# A minibinder for a bacterial RNA-directed RNA polymerase

The target was a bacterial RNA-directed RNA polymerase, or possibly one domain of it.

Target sequence: MTDNSRQKVLSVLDRAKRIVYGQDEMLDSIIAALVCEGHLLIEGMPGLGKTLSVSTMSKLCDLTFKRVQFTPDLLPSDLVGTMVYSQQKEEFSTKFGPIFTQLLLADEINRSPAKVQSALLEAMAEKQVTIGDSTHKLSSPFVVLATQNPIEQEGTYPLPEAQLDRFMMKVQVNYPDFEAEKSILDMEKIKDEMASILSTDDILSIRDEVEKVYVDDKMKDLIVKIVRATRPGDQHFSPDFKGLVQAGASPRAAIWLHKLGRFNAFMAQRDYVSPDDIMKVVASVLGHRIILTYEATIDGQNARDIAVKIAQKMI

Starting binder sequence: DIEKILRALRGARTLSNLEELARFFRSRGVKDEELRELANEVLEEFREKGDDEGTESMERFIKQYL

Backbone model:
């Protein structure tokens, strides 16, 4: 295993956590997304340091960063770009949109109409966009961090479950605890000239090492059983969850559990995936992929907690 | 490498992780006797530290799987 690149990741996370208090899961997840080539759905209260977290990580990882606030008036061309007439050249030329960045913070994507949401999701899937007659490749690495407005009464455009399935993980951002909030009072402003610790080459090297992590057939069975156990009517679905789950997770969940399990093993200096590597990410991978029944929802059940309980029975 | 195995045993924490550890190291040629000896060493470390969960998992692993 490449211990130098792993140590650089640990250094990035250690440094970032001393700058951005109370956001450890979000910071950890950004690295996971860069390595596993996934995108993140961020859920939590506004103003909880999301921009600071992404900006800090962009500087420490030597990545470009742009933030887009999604609004009802946003157009697909505001995101991806458009052709504009250049009087100097007497011809149309390309004006590239903010999606041409390595880290994109897409704030409150459910405040924009489906056309804009679809433009983002298509760019995530294709890693390219068409502007005019030309197709343009997006940056590499390319990671979208999307947030949603939690208040549905404010004119939101909820994403269909099939579109939420495009995100690798849903990360929960909570209010900081008392000590973290106290530390925010002493927080210093990020300097634009902060030295990077991790390079794109380091990220690519780690991807190669993660691909080499061994996953035996028993672990593949476990991953598949966990995902199948979320689906009502499957032989692995326990009667203990009867009436709690309306729809279970898609096969995409198994793909992400497999990748994230190898990433977790790599970070733990192991050449093989163990059950604990999977269990660490079950809540975030399955939490937006399991649909609870109405009855379970009004009883105060939550999809992340149920996902963990389902997975625990499969061990 | 002995130190790698010891680190893995210390970090596994649960019977299910220990079972996967055993499958992996067996596939790399580690004999059950070697693994048992190292597992007993880690068991004594857990006992000395008062690590009840680690002790229970390791005892079950040695008895039931090795």
């Amino acid at each position: 295993m490449t211990d130098n690149s792993r140590q650089k990741v640990l250094s990035v996370l250690d440094r970032a956590k001393r700058i951005v208090y109370g956001q450890d899961e979000m910071l950890d997840s950004i690295i996971a997304a860069l390595v596993c080539e996934g995108h993140l759905l961020i859920e939590g209260m506004p103003g909880l340091g999301k921009t600071l977290s992404v900006s800090t990580m962009s500087k420490l990882c030597d990545l470009t960063f742009k933030r887009v606030q999604f609004t009802p008036d946003l157009l697909p061309s505001d995101l991806v770009g458009t052709m504009v007439y250049s009087q100097q050249k007497e011809e149309f030329s390309t004006k590239f949109g903010p999606i041409f960045t390595q880290l994109l913070l897409a704030d409150e994507i459910n405040r924009s109409p489906a056309k804009v949401q679809s433009a983002l999701l298509e760019a995530m899937a294709e890693k390219q966009v068409t502007i005019g007659d030309s197709t343009h490749k997006l940056s590499s690495p390319f990671v979208v961090l999307a947030t949603q407005n939690p208040i549905e009464q404010e004119g939101t455009y909820p994403l269909p479950e099939a579109q939420l399935d495009r995100f690798m993980m849903k990360v929960q951002v909570n209010y900081p605890d008392f000590e973290a909030e106290k530390s925010i009072l002493d927080m210093e402003k990020i300097k634009d000239e902060m030295a990077s610790i991790l390079s794109t080459d380091d990220i690519l090297s780690i991807r190669d090492e993660v691909e080499k992590v061994y996953v035996d057939d028993k672990m593949k069975d476990l991953i598949v059983k966990i995902v199948r156990a979320t689906r009502p009517g499957d032989q692995h679905f326990s009667p203990d969850f009867k009436g709690l789950v309306q729809a279970g997770a898609s096969p995409r969940a198994a793909i992400w559990l497999h990748k994230l399990g190898r990433f977790n093993a790599f970070m733990a200096q192991r050449d093989y995936v163990s059950p604990d590597d999977i269990m660490k990410v079950v809540a975030s991978v399955l939490g937006h992929r399991i649909i609870l029944t109405y009855e379970a929802t009004i009883d105060g059940q939550n999809a992340r907690d149920i996902a963990v309980k389902i997975a625990q029975k499969m061990i | 490498d002995i130190e790698k195995i010891l680190r893995a045993l210390r970090g596994a924490r649960t019977l299910s992780n220990l079972e996967e550890l055993a499958r992996f190291f067996r596939s790399r040629g580690v004999k059950d006797e070697e693994l048992r000896e190292l597992a007993n060493e880690v068991l004594e470390e857990f006992r000395e530290k008062g690590d009840d969960e680690g002790t229970e998992s390791m005892e079950r692993f040695i008895k039931q799987y090795l």

All structures described here, and every gain, loss or neutral effect, were computed rather than measured.

## Trial 1: S27H

Ser27 lay in helix 2 of the starting binder, which had no reliable pose on the target and thus no assignable contacts. The predicted binding outlook for S27H was positive. His27 rested against target Tyr214, suggesting that a ring supplied a packing surface that serine lacked. This variant became the parent, the design on which further edits were made.

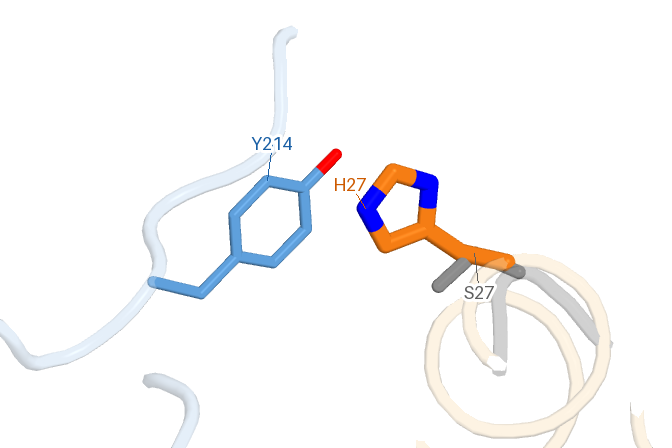
S27H beside target Tyr214, with the old side chain in gray, the new one in orange and the target residue in blue. Only one of the repeated predictions is pictured each time, with dashes for its possible hydrogen bonds; the discussion ignores those that don't recur across predictions.

## Trial 2: A12R/S16L

Binder Ala12, in helix 1, grazed target Asp276, while Ser16, in helix 2, lightly touched target Pro275 and Ile315. With A12R/S16L, binding was expected to be far poorer. The variant could not be placed reliably and was dropped. Larger side chains may have crowded the edge of the interface, although neither edit could be blamed individually.

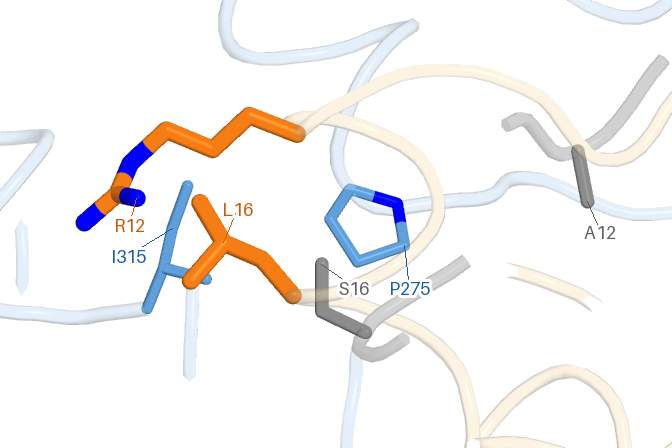
A12R/S16L overlaid on the parent's pose, with target Pro275 and Ile315.

## Trial 3: L21D/F24H

In binder helix 2, Leu21 brushed target Tyr272, and Phe24 lay against target Tyr214, Asp271 and Tyr272. Relative to the parent, L21D/F24H was predicted to be roughly neutral for binding.

Both new residues touched target Tyr272, with Asp21 hydrogen-bonding to it and His24 to target Asp271. Binder Asn17 gained a hydrogen bond to target Ser274, and binder Arg28 replaced Lys4 as the salt-bridge partner of Asp271. However, binder Glu20 and His27 lost their packing against target Tyr272 and Tyr214, respectively. The gains and losses apparently cancelled, and the parent was kept.

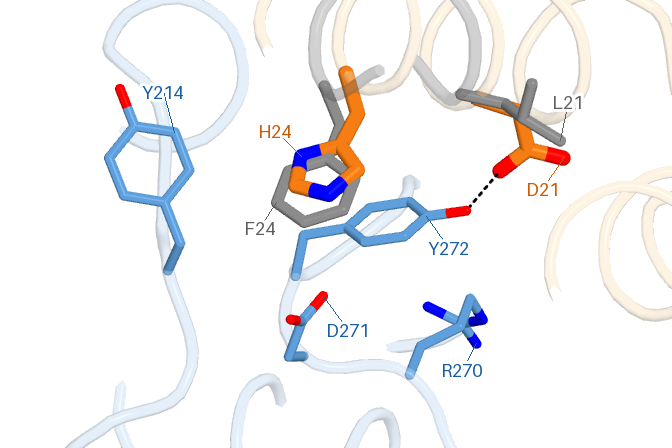
L21D/F24H with target Tyr214, Arg270, Asp271 and Tyr272.

## Trial 4: H27Y

His27, in binder helix 2, leaned on target Tyr214. The computed binding outlook for H27Y was strongly negative. No dependable pose remained, and the edit was discarded. Tyrosine's longer, hydroxyl-tipped side chain may have been more than this interface could accommodate, but there were no contacts to confirm that.

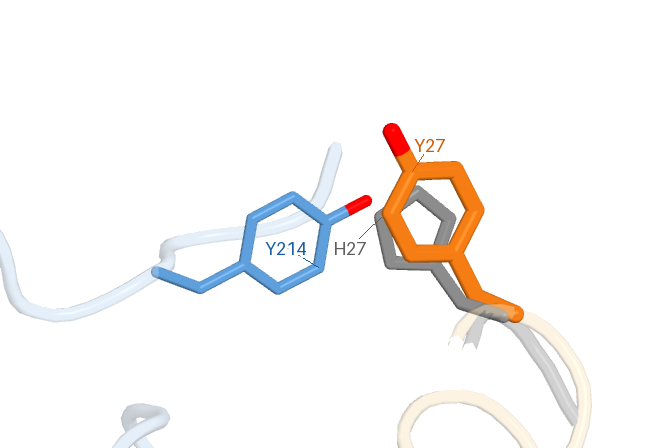
H27Y overlaid on the parent's pose, with target Tyr214.

## Trial 5: R7V

Arg7, in binder helix 1, made only glancing contact with target Gln269. With R7V, modelled binding was much poorer. The binder lost its defined placement, so Arg7 stayed. So slight a contact did not explain the loss; valine's low helix propensity or the removal of a positive charge may have contributed.

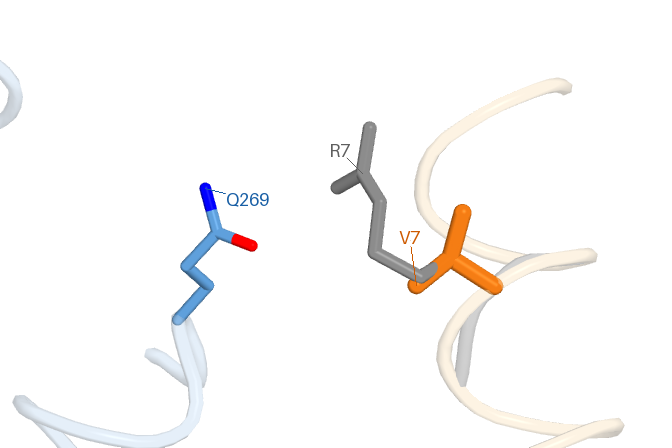
R7V overlaid on the parent's pose, with target Gln269.

## Trial 6: A12H

Ala12, in binder helix 1, just reached target Asp276. Compared with the parent, A12H was predicted to be detrimental to binding. The variant's pose was uncertain, and it was set aside. Together with trial 2, this suggested that a small, helix-favoring residue suited the position better than a bulky one.

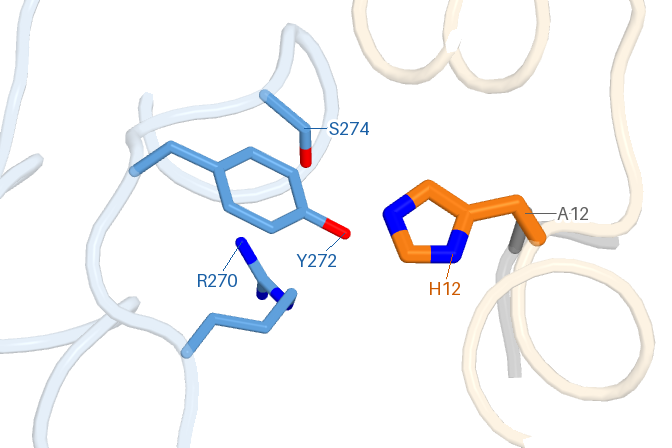
A12H with target Arg270, Tyr272 and Ser274.

## Trial 7: F24I/R28Q

On binder helix 2, Phe24 contacted target Tyr214, Asp271 and Tyr272, while Arg28 skimmed Asp271. For F24I/R28Q, the predicted binding outlook was sharply negative. No trustworthy pose emerged, and the parent stood. Branched isoleucine was plausibly a poor substitute for a flat ring against two tyrosines, though its effect could not be separated from the loss of charge at position 28.

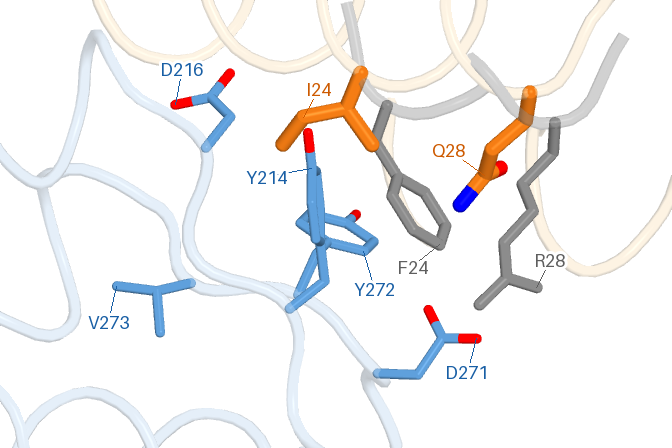
F24I/R28Q with target Tyr214, Asp216, Asp271, Tyr272 and Val273.

## Trial 8: R23M

Arg23, in binder helix 2, formed a salt bridge with target Asp216 and lay along target Lys218. Once R23M was made, binding was expected to be far weaker. The model no longer positioned the binder with confidence, and Arg23 was retained. Methionine offered a long side chain but no charge, so the missing salt bridge was a likely cause.

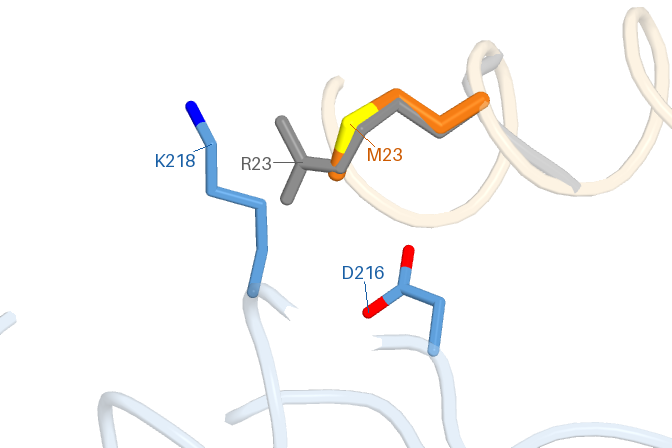
R23M overlaid on the parent's pose, with target Asp216 and Lys218.

## Trial 9: F24Y/R28K

In helix 2 of the parent, Phe24 sat against target Tyr214, Asp271 and Tyr272, and Arg28 made marginal contact with Asp271. Relative to that design, F24Y/R28K was predicted to benefit binding.

Tyr24 stayed against both target tyrosines, whereas Lys28 had no persistent partner on the target. Keeping an aromatic ring probably preserved the packing, but the contacts did not explain the gain, and neither edit was tested alone. Both were carried forward in the new parent.

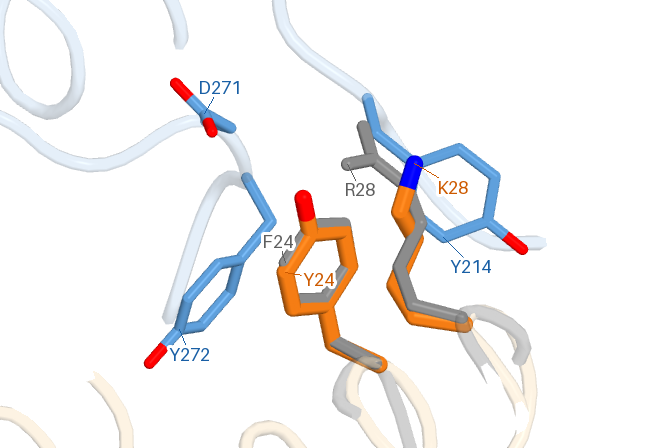
F24Y/R28K with target Tyr214, Asp271 and Tyr272.

## Trial 10: E20F

Glu20, in binder helix 2, touched target Met219, Tyr272, Ser274 and Pro275, with its negative charge close to that of target Asp216. The modelled binding outlook for E20F was strongly positive.

Phe20 settled against target Asp216, Lys218, Met219 and Pro275. Binder Leu21 gained packing against target Tyr272, and binder Arg23 against Asp216, although the arginine also came near the positive charge of Lys218. The edit probably relieved repulsion between two acids while covering the nonpolar methionine and proline surfaces. This variant became the parent.

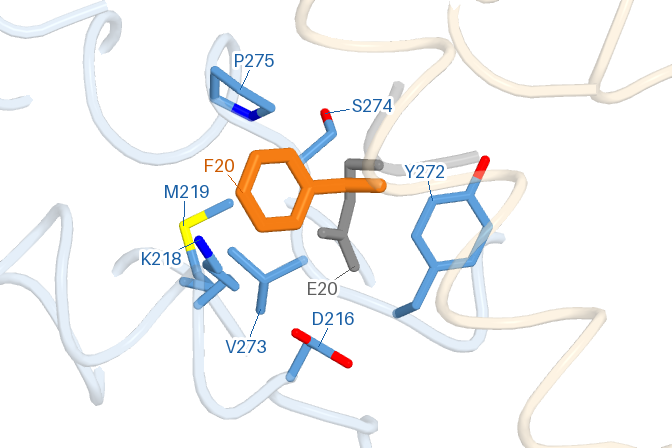
E20F with target Asp216, Lys218, Met219, Tyr272, Val273, Ser274 and Pro275.

## Trial 11: F20W

Binder Phe20 occupied the patch formed by target Asp216, Lys218, Met219 and Pro275. With F20W, binding was predicted to be much poorer. Trp20 kept those partners and added target Tyr272, but binder Asn17 lost its packing against target Asp276 and its hydrogen bond to that residue's backbone. The larger indole may have shifted helix 2, gaining one contact at the expense of more valuable ones. Phe20 was kept.

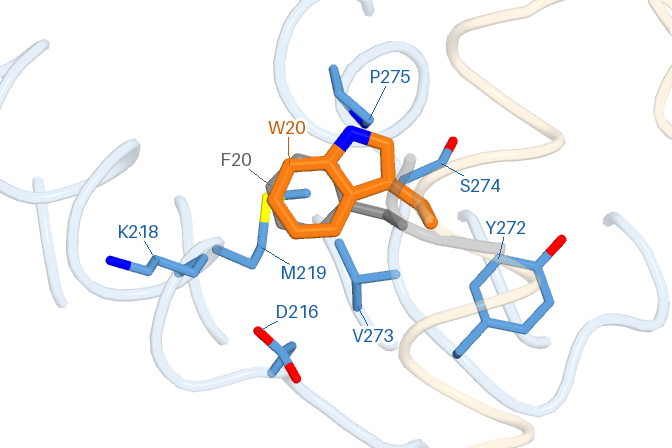
F20W with target Asp216, Lys218, Met219, Tyr272, Val273, Ser274 and Pro275.

## Trial 12: R23M

In the current parent, Arg23 lay against target Asp216 and Lys218, forming a salt bridge with the first and facing a like charge on the second. Against this background, R23M was computed to be detrimental to binding.

Met23 touched both residues but could form no salt bridge, and binder Phe20 lost contact with Asp216. The ion pair seemed to outweigh any repulsion from Lys218, and Arg23 stayed. Unlike in trial 8, a pose survived, perhaps because the intervening edits supported it.

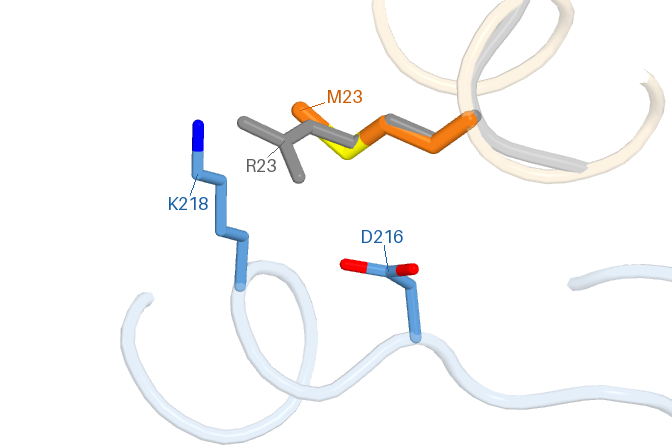
R23M with target Asp216 and Lys218.

## Trial 13: H27F

His27, in binder helix 2, still rested on target Tyr214. The expected binding outlook for H27F was about neutral. Phe27 made the same contact, although binder Tyr24 lost a hydrogen bond to target Asp271 that was present in the parent. Ring packing apparently mattered more here than histidine's polarity. Tyrosine's poor showing in trial 4 could have reflected its hydroxyl or the different parent. His27 was retained.

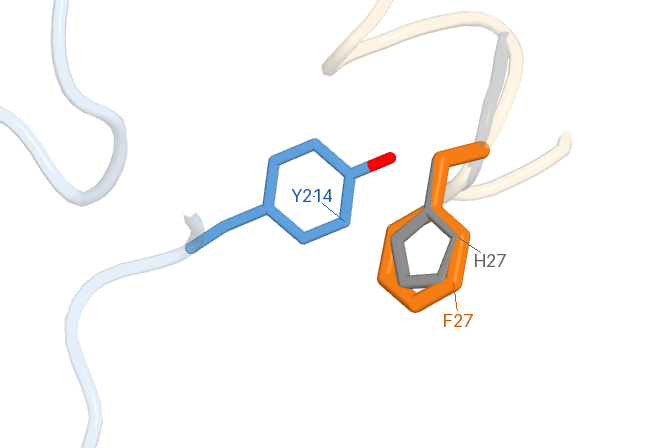
H27F with target Tyr214.

## Trial 14: F20S

The ring of binder Phe20 covered target Asp216, Lys218, Met219 and Pro275. With F20S, predicted binding was poorer. Ser20 touched target Tyr272 and Ser274 instead. Binder Arg23 no longer lay close to the charge of Lys218, but binder Tyr24 lost its hydrogen bond to target Asp271. Since serine was also uncharged, phenylalanine's advantage probably included nonpolar packing as well as the absence of an acid. The parent was unchanged.

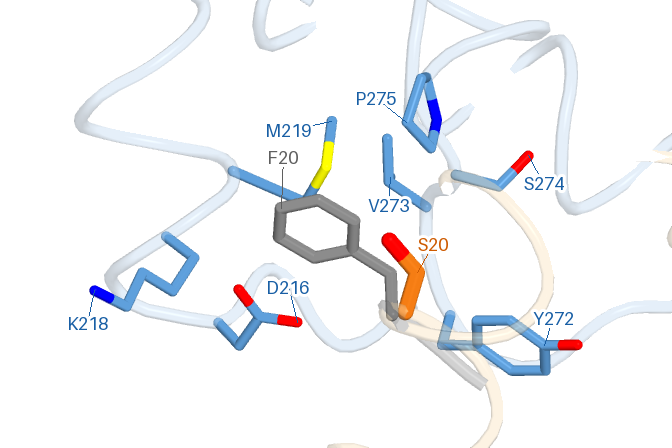
F20S with target Asp216, Lys218, Met219, Tyr272, Val273, Ser274 and Pro275.

## Trial 15: N17H

Asn17, in binder helix 2, nestled against target Ser274 and Asp276, hydrogen-bonding to both the backbone and side chain of the aspartate. Relative to the parent, N17H was predicted to impair binding. His17 contacted target Arg270, Tyr272 and Ser274, with a hydrogen bond to Tyr272. These interactions seemingly did not replace the compact amide's hold on Asp276, and the edit was not kept.

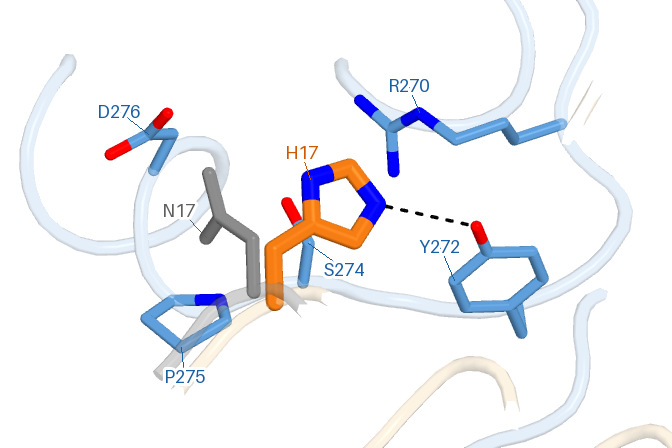
N17H with target Arg270, Tyr272, Ser274, Pro275 and Asp276.

## The final design and the target's preferences

The best design was that of trial 10, carrying E20F/F24Y/S27H/R28K. It had a confidently modelled interface and was predicted to bind far better than the starting binder.

Final binder sequence: DIEKILRALRGARTLSNLEFLARYFRHKGVKDEELRELANEVLEEFREKGDDEGTESMERFIKQYL

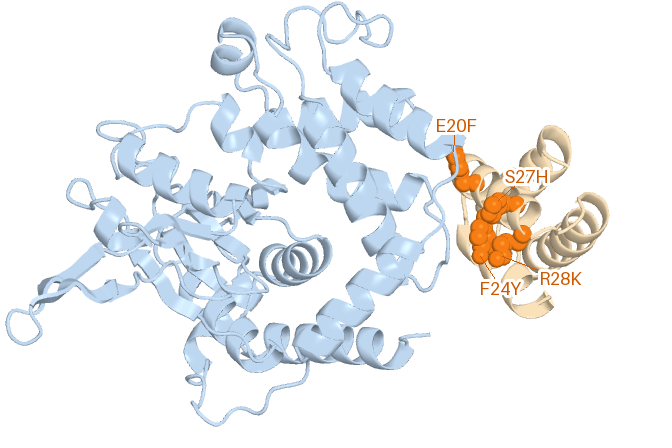
The final complex, with the target in pale blue, the binder in pale orange and side chains that differ from the start as orange spheres.

The predictions favored an interface carried by one face of binder helix 2. At position 20 they preferred phenylalanine, lying over target Met219 and Pro275, to an acid, a small serine or a larger tryptophan. On either side they favored specific polar partners: Asn17 hydrogen-bonding to target Asp276, and Arg23 pairing with target Asp216.

They also favored rings at binder positions 24 and 27. Tyr24, introduced together with Lys28, met target Tyr214, Asp271 and Tyr272, while histidine or phenylalanine served at 27 against Tyr214. Binder Leu21 added packing on target Tyr272, and Lys4 in helix 1 formed a salt bridge with target Asp271, though neither was tested alone.

The predictions argued against removing the charge at binder position 23, and against histidine at 17, bulky residues at 12 and valine at 7. Tyrosine at 27 and F24I/R28Q were likewise disfavored in the parent in which they were tried. Overall, they favored nonpolar packing sized to leave the neighboring hydrogen bonds and salt bridge intact.